Engineer: The target is the acireductone dioxygenase apoprotein from Halopseudomonas xinjiangensis.

Target sequence: MFLAVYDLDNLFYPTKVLTHRDDINAALASSSIACERHESFAALDPSVLESDAGLLAASSEYRTGPSTCSSVLCLAGLPAYVNPSDVVVEPEQRCADAVRWLFVRGTGQLAVTSQDSLLVMECSAGDLVALPSQARHWFRPDPGQSCVILTIAQSAEGLVRRPSGGDLASRFPGFGL

Starting binder sequence: GKAKVRSKDGTVREAEITVHYGANRPPDDPGILTIRLERLDQYLAVNLPEGVTPDDVRSIDVIEPPLPLEVVNN

Computed backbone of the complex, before any changes:
Amino acid sequence: MFLAVYDLDNLFYPTKVLTHRDDINAALASSSIACERHESFAALDPSVLESDAGLLAASSEYRTGPSTCSSVLCLAGLPAYVNPSDVVVEPEQRCADAVRWLFVRGTGQLAVTSQDSLLVMECSAGDLVALPSQARHWFRPDPGQSCVILTIAQSAEGLVRRPSGGDLASRFPGFGL
Amino acid sequence: GKAKVRSKDGTVREAEITVHYGANRPPDDPGILTIRLERLDQYLAVNLPEGVTPDDVRSIDVIEPPLPLEVVNN
């Protein structure tokens, strides 16, 4: 996992890149975001996680306490060769509840806006990212990747992702060029 | 552009940085740390100081970003 921090006034390149979890969590703390690494979950045989029953059994420890509602996101990345000008980007989203993202399979970038910054996390299997309620975000699988993510929240309605009405996801360099 | 590169031992050194697009991606080189950016086919290349490998890098802080005249476009 790494964290790339962008200034919202300039989305062409990051102002900071962090590669260590302690540094990443220190940088995310002001936005009420936290990251965890679960190596034992990352090491699970992919065949165990292919069924809903297998996934639920393997993930039970992450659904303890008040956050027991979950949903599975299955997202396919674009083919390895795609013209960037033809890419349709998922619009900026938000959820009513705080939501934990447990990455089950694949690699991709979770982008979250906070005040004057865009926070982009490269996530893979075994990464867990805790987002606060109403966090404005979008997710993009890496090219050629298929991502499976377990999202976990206090209520089923509160974990539903809805367009935020913001246009930040479409303002990245290369969109519409 | 320029960045501060912090190593795992806490040493901080300056490095030249460039942004690359698609077919202009930086070459595979142990002296270059390449980071895939949010956009597809966009890369940040960090020309690491002598004796620093990608595995030694803890953080990168941009201090002189590419200006419009320094931005690489395809």

Analyst: Every structure and binding outcome here is a computational prediction, not a measurement.

Engineer: If I introduce phenylalanine in place of the binder's Glu38, does predicted binding go down?

Analyst: No, it is predicted to go up. In this loop, glutamate forms a salt bridge with target Arg140 and hydrogen bonds to target Tyr6 and Trp138. Phenylalanine gives those up and rests against target Phe172 and Gly174. These partly aromatic surroundings probably suit a hydrophobic group better than a charge, which is costly to strip of water. This variant becomes the parent sequence.

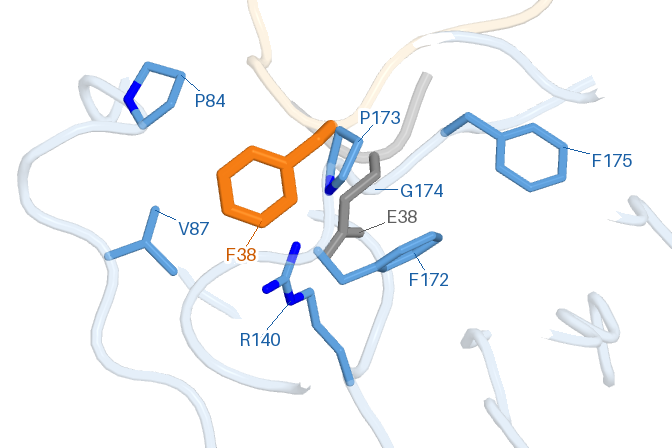
Phenylalanine in place of binder Glu38 near target Arg140, Phe172 and Gly174, with the old side chain gray, the new one orange and target residues blue. The close-ups each come from a single predicted structure, whose polar contacts are dashed; some don't hold up in repeat predictions, and the text doesn't count them.

Engineer: Any predicted binding penalty from valine in place of Ile60?

Analyst: Yes, a predicted penalty. Both residues make the same backbone hydrogen bond from the binder's strand to target Val17. Valine is a carbon shorter and may fill the space less well, though the contacts show no clear loss.

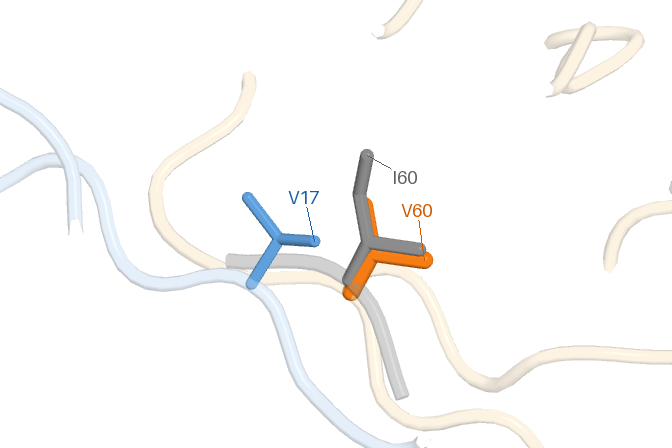
Valine in place of binder Ile60, beside target Val17.

Engineer: Is glutamine in place of Leu37 expected to make this a better binder?

Analyst: No, a worse one. The loop leucine lies against target Pro14. Glutamine instead hydrogen bonds to target Tyr6 and the backbone of target Phe12, and the binder shifts. The new bonds apparently don't repay the loss of a snug nonpolar fit.

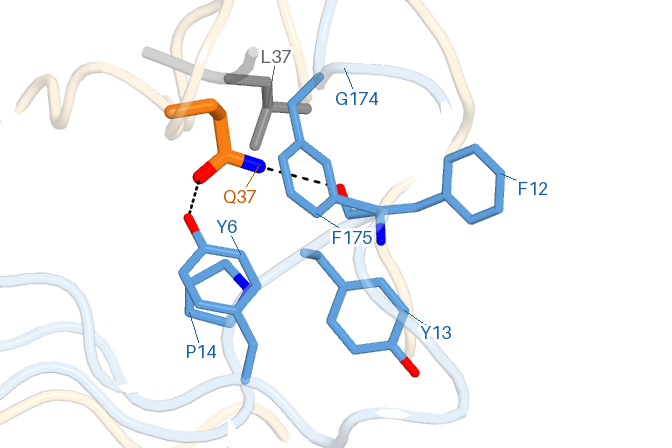
Glutamine in place of binder Leu37, with target Tyr6, Phe12 and Pro14.

Engineer: With phenylalanine in place of Pro66, does modelled binding drop?

Analyst: Yes, it drops sharply. Proline sits in a binder loop against target Tyr13, whereas this variant has no reliable predicted placement. Proline restricts its own backbone, so it may be holding the loop in shape.

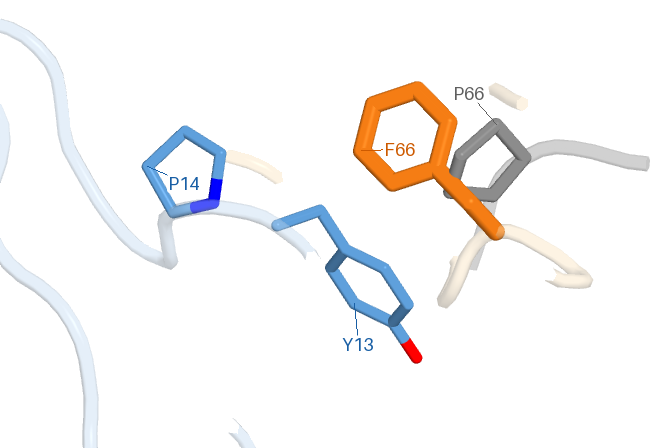
Phenylalanine in place of binder Pro66, near target Tyr13 and Pro14.

Engineer: Is there a predicted penalty for tryptophan in place of Pro66?

Analyst: Yes, a large one. Tryptophan still lies against target Tyr13, so merely touching that ring isn't enough. Proline's compact, rigid shape is the likelier asset.

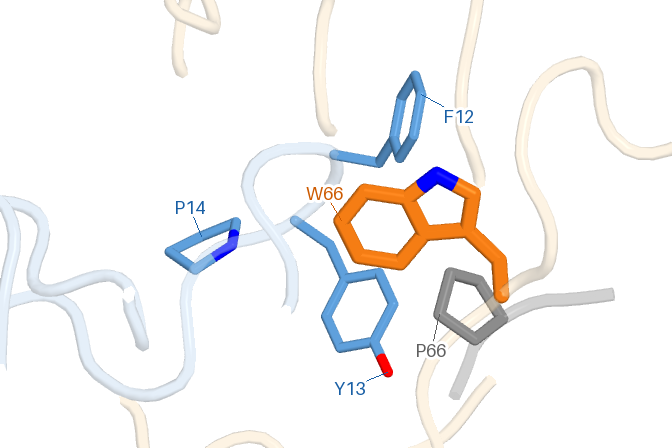
Tryptophan in place of binder Pro66, with target Phe12, Tyr13 and Pro14.

Engineer: Does proline in place of Val19 improve the binder in the predictions?

Analyst: No, it's about the same. Either residue at this strand position only grazes target Tyr13. Binder Leu37 and Leu44 gain contact with that tyrosine while binder Asp61 stops pressing on target Lys16, and these changes may cancel. The parent sequence keeps valine.

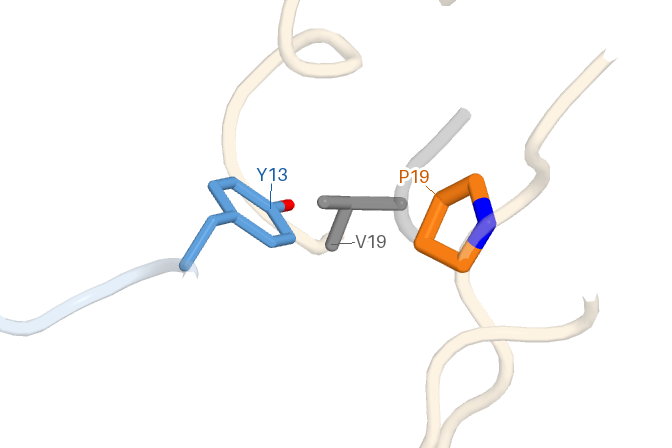
Proline in place of binder Val19, near target Tyr13.

Engineer: If I put arginine in place of Gln42, does computed binding fall?

Analyst: No, it is predicted to rise. Glutamine, on a binder strand, has no consistent target contact, while the longer arginine just reaches target Phe12, Gly176 and Leu177. Its positive charge might suit the end of the target chain there, but such light contacts don't establish a cause. The parent sequence now carries Phe38 and Arg42.

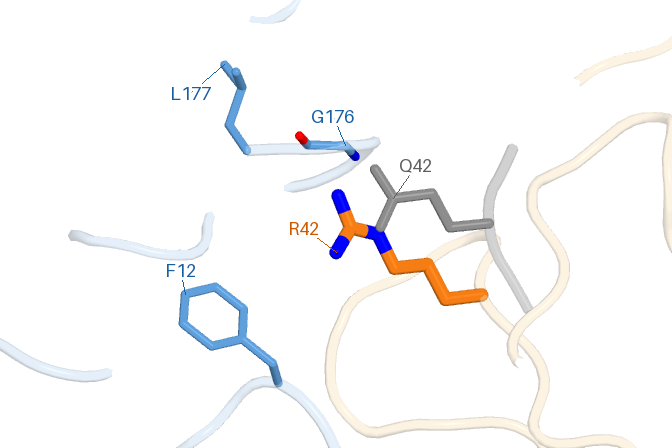
Arginine in place of binder Gln42, with target Phe12, Gly176 and Leu177.

Engineer: Any expected cost to binding from glutamate in place of Arg36?

Analyst: None predicted, and no real bonus either. This strand residue loses its salt bridge with target Asp142 and makes a backbone hydrogen bond with target Gly176. The binder moves, with its Ile35 leaving target Phe2 and Val17 for target Phe175. The new arrangement seems to compensate, and Arg36 stays.

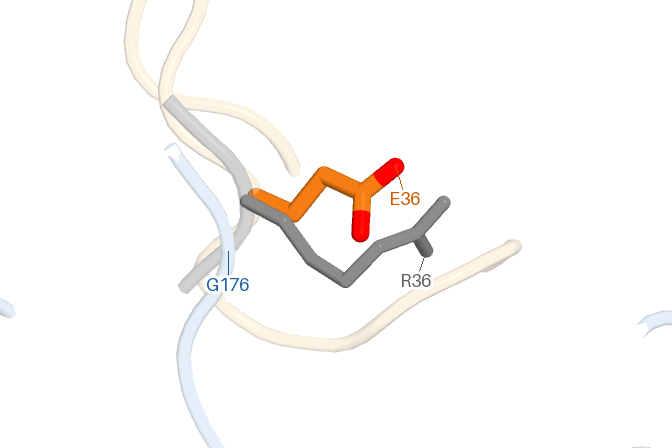
Glutamate in place of binder Arg36 near target Gly176, with the old binder overlaid on the new pose.

Engineer: Does proline in place of Ser59 give a better predicted binder?

Analyst: No, a far worse one, with no dependable pose. Serine only brushes target Val17 and Leu18, but it sits between binder Arg58 and Ile60, whose backbones pair with the target. Proline lacks an amide hydrogen and fits poorly in strands, so it probably distorts that pairing.

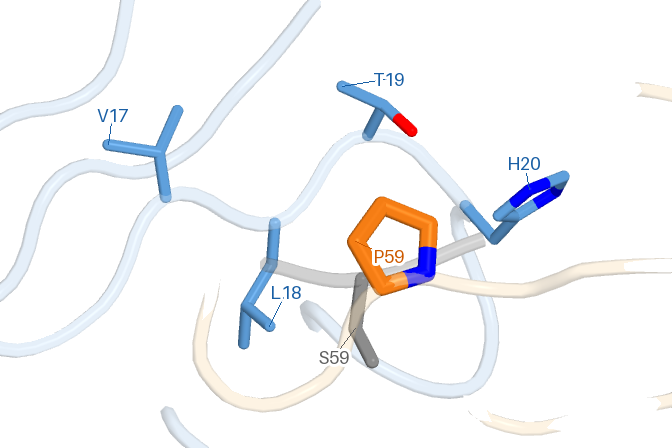
Proline in place of binder Ser59, alongside target Val17 through His20.

Engineer: So if I introduce alanine in place of Leu44, does predicted binding go down?

Analyst: Yes, steeply. Leucine reaches from its strand to target Pro14, while alanine keeps no steady hold on the target. The binder shifts, its Ile35 leaves target Phe2 and Val17, and its Arg36 loses the salt bridge. Leucine's bulk may support both the interface and the binder's own fold.

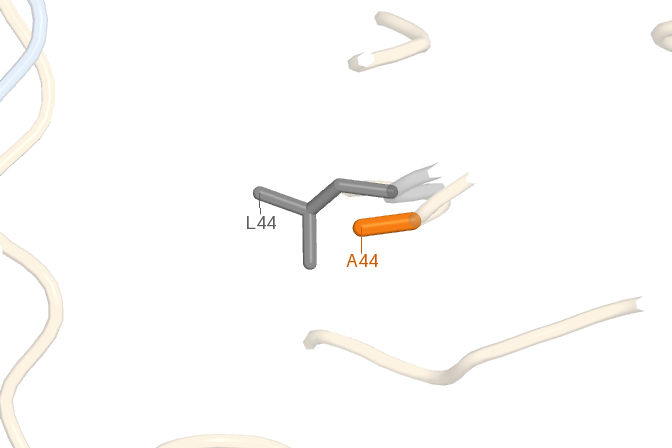
Alanine in place of binder Leu44, with the old binder overlaid on the new pose and no target residue close enough to draw.

Engineer: Any modelled penalty from asparagine in place of Pro65?

Analyst: Yes, there is a predicted penalty. Asparagine still touches target Tyr13, but binder Val62 loses its contact with that ring. A more flexible, polar residue plausibly presents this loop less well.

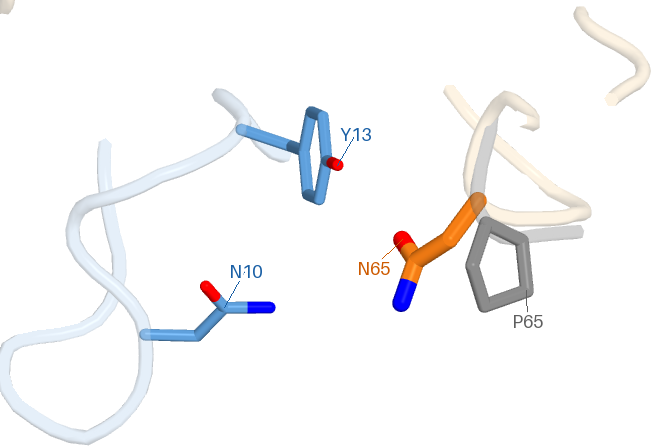
Asparagine in place of binder Pro65, with target Asn10 and Tyr13.

Engineer: Should isoleucine in place of Val72 make a better binder, going by the predictions?

Analyst: No, it's essentially no different. Neither residue in this loop near the binder's end has a lasting target contact, so the extra carbon has little to offer. Valine stays.

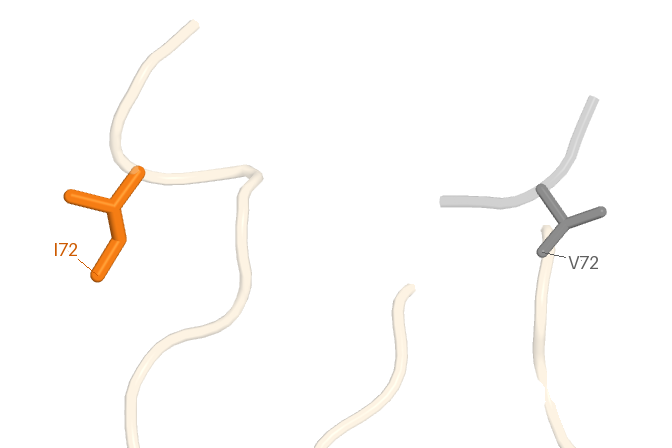
Isoleucine in place of binder Val72, with the old binder overlaid on the new pose and no target residue within drawing range.

Engineer: With tyrosine in place of Leu40, is binding expected to weaken?

Analyst: Yes, it is. The loop leucine nestles against target Leu78, Pro143 and Gly174. Tyrosine meets target Pro84 instead, and binder Arg39 loses touch with target Phe12. The longer, flat ring seems unable to occupy leucine's niche.

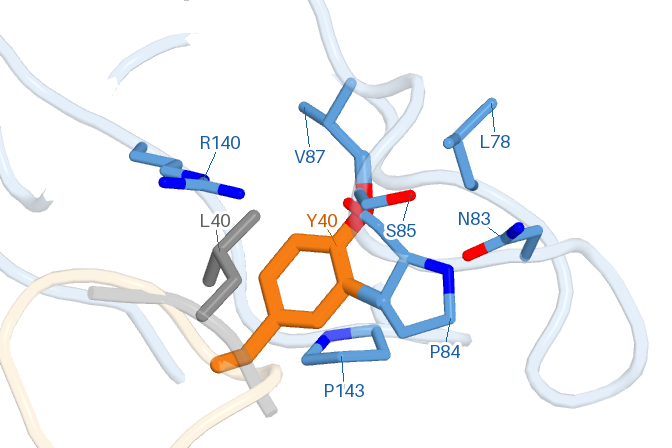
Tyrosine in place of binder Leu40, with target Leu78, Pro84 and Pro143.

Engineer: Any predicted binding penalty from tryptophan in place of Arg39?

Analyst: None, and no predicted bonus to speak of. Both loop residues lie against target Phe12 and Phe172. Tryptophan adds contact with target Leu11 and Gly174, and trades a hydrogen bond to the target backbone at Leu177 for one at Leu11. Either long side chain appears to serve, and arginine is retained.

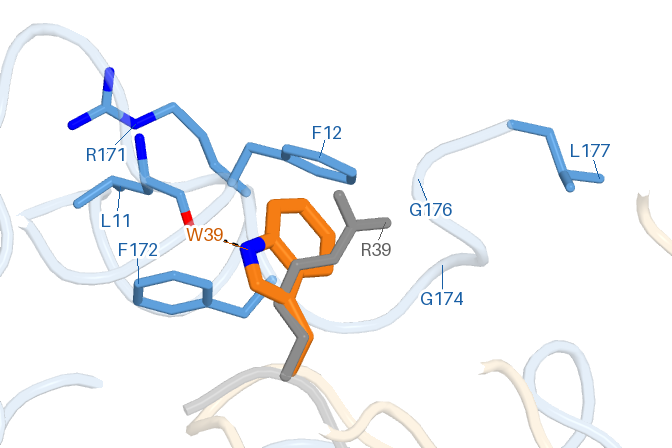
Tryptophan in place of binder Arg39, among target Leu11, Phe12, Phe172 and Leu177.

Engineer: Is phenylalanine in place of Leu37 predicted to improve this binder?

Analyst: No, it is predicted to be much worse. The ring keeps target Pro14 and adds target Phe12, Tyr13 and Phe175, but leucine's backbone hydrogen bond to target Gln109 goes. The binder shifts, losing its Ile35 contacts with target Phe2 and Val17 and its Arg36 salt bridge. Taken with the glutamine variant, this suggests the site needs leucine's shape as well as its nonpolar character.

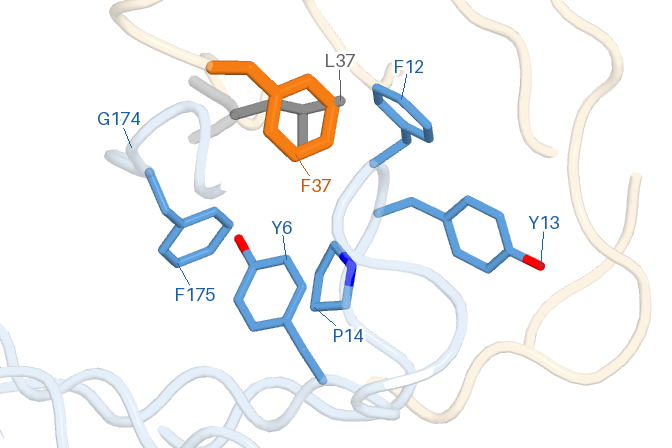
Phenylalanine in place of binder Leu37 near target Phe12, Tyr13, Pro14 and Phe175, with the old binder overlaid on the new pose.

Engineer: If I try phenylalanine in place of Ser59, does computed binding decline?

Analyst: Yes, drastically, and the prediction settles on no trustworthy pose. Serine's slight contact with target Val17 and Leu18 evidently understates its role. Since proline also fares badly, this position probably needs a small residue that leaves the strand pairing undisturbed.

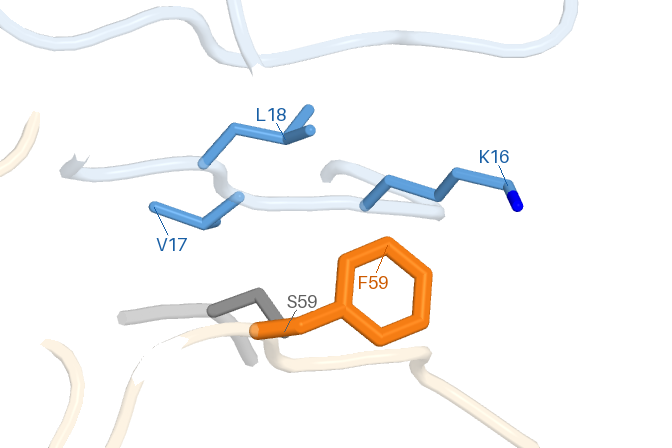
Phenylalanine in place of binder Ser59, beside target Lys16, Val17 and Leu18.

Engineer: Any expected binding penalty from leucine in place of Phe38?

Analyst: None; it's a predicted bonus. In the current parent sequence, phenylalanine contacts target Tyr6, Leu118, Val120, Trp138 and Phe172. Leucine gives up Val120 and Trp138, adds target Leu11 and keeps the backbone hydrogen bond to Tyr6. Binder Leu40 also gains target Gln109. A smaller hydrophobic side chain may sit more comfortably in this pocket. This variant becomes the parent sequence.

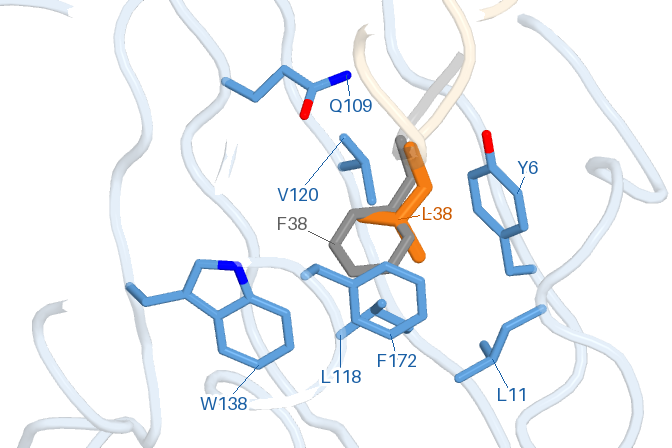
Leucine in place of binder Phe38, among target Tyr6, Leu11, Leu118, Val120, Trp138 and Phe172.

Engineer: Does lysine in place of Pro66 make a better binder in the predictions?

Analyst: No, a worse one. Proline's packing against target Tyr13 gives way to a hydrogen bond from the lysine's backbone to that residue. The predicted loss is milder than with the aromatic swaps, but again points to the value of proline's compact, rigid ring.

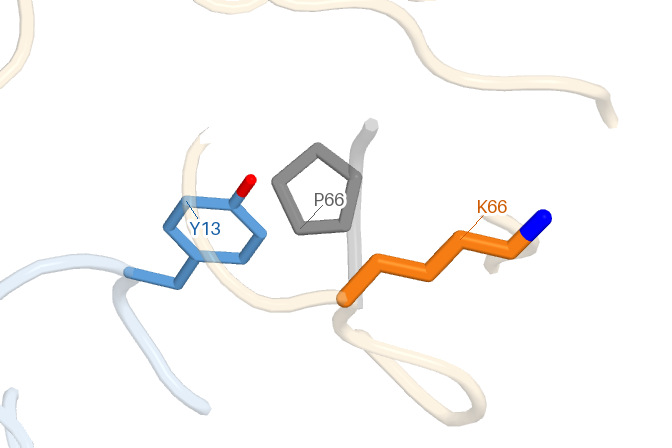
Lysine in place of binder Pro66, beside target Tyr13.

Engineer: Which design comes out best overall?

Analyst: The one with leucine in place of Glu38 and arginine in place of Gln42. Its predicted binding is far better than the starting design's, and its interface is confidently modelled.

Final binder sequence: GKAKVRSKDGTVREAEITVHYGANRPPDDPGILTIRLLRLDRYLAVNLPEGVTPDDVRSIDVIEPPLPLEVVNN

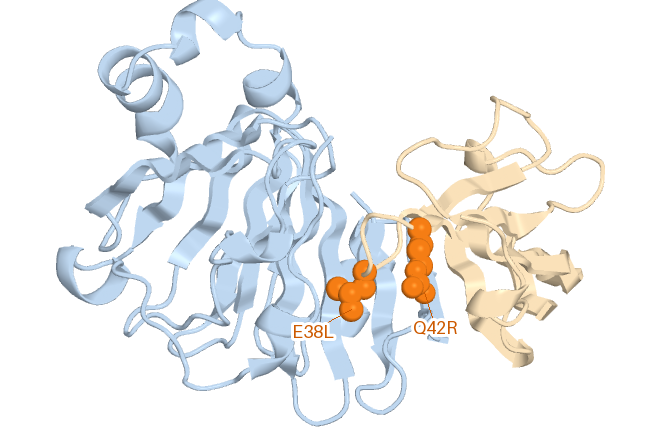
The whole final complex, with the target pale blue, the binder pale orange and the side chains that differ from the start as orange spheres.

Engineer: What does this target want from a binder?

Analyst: The predictions favor a paired strand and a well-fitted hydrophobic loop. Binder Arg58, Ile60 and Val62 make backbone hydrogen bonds with target Thr19, Val17 and Thr15, supported by salt bridges from binder Arg58 to target Asp23 and binder Asp61 to target Lys16. Along that strand, small serine is preferred at 59 and isoleucine over valine at 60. Beyond it, binder prolines at 65 and 66 suit target Tyr13.

In the loop, leucine is favored at binder position 37 against target Pro14, at 38 against target Tyr6, Leu11, Leu118 and Phe172, and at 40 against target Pro143 and Gly174. Nearby, the predictions favor keeping binder Leu44 and having arginine at 42, although neither holds a steady target contact in the final model. Binder positions 19, 36, 39 and 72 tolerate the swaps tried.

The predictions argue against glutamate at binder position 38, glutamine at 37, aromatic rings at 37, 40, 59 or 66, proline at 59, shrinking Leu44, and replacing either loop proline. A side chain's fit appears to matter more than how much of the target it touches.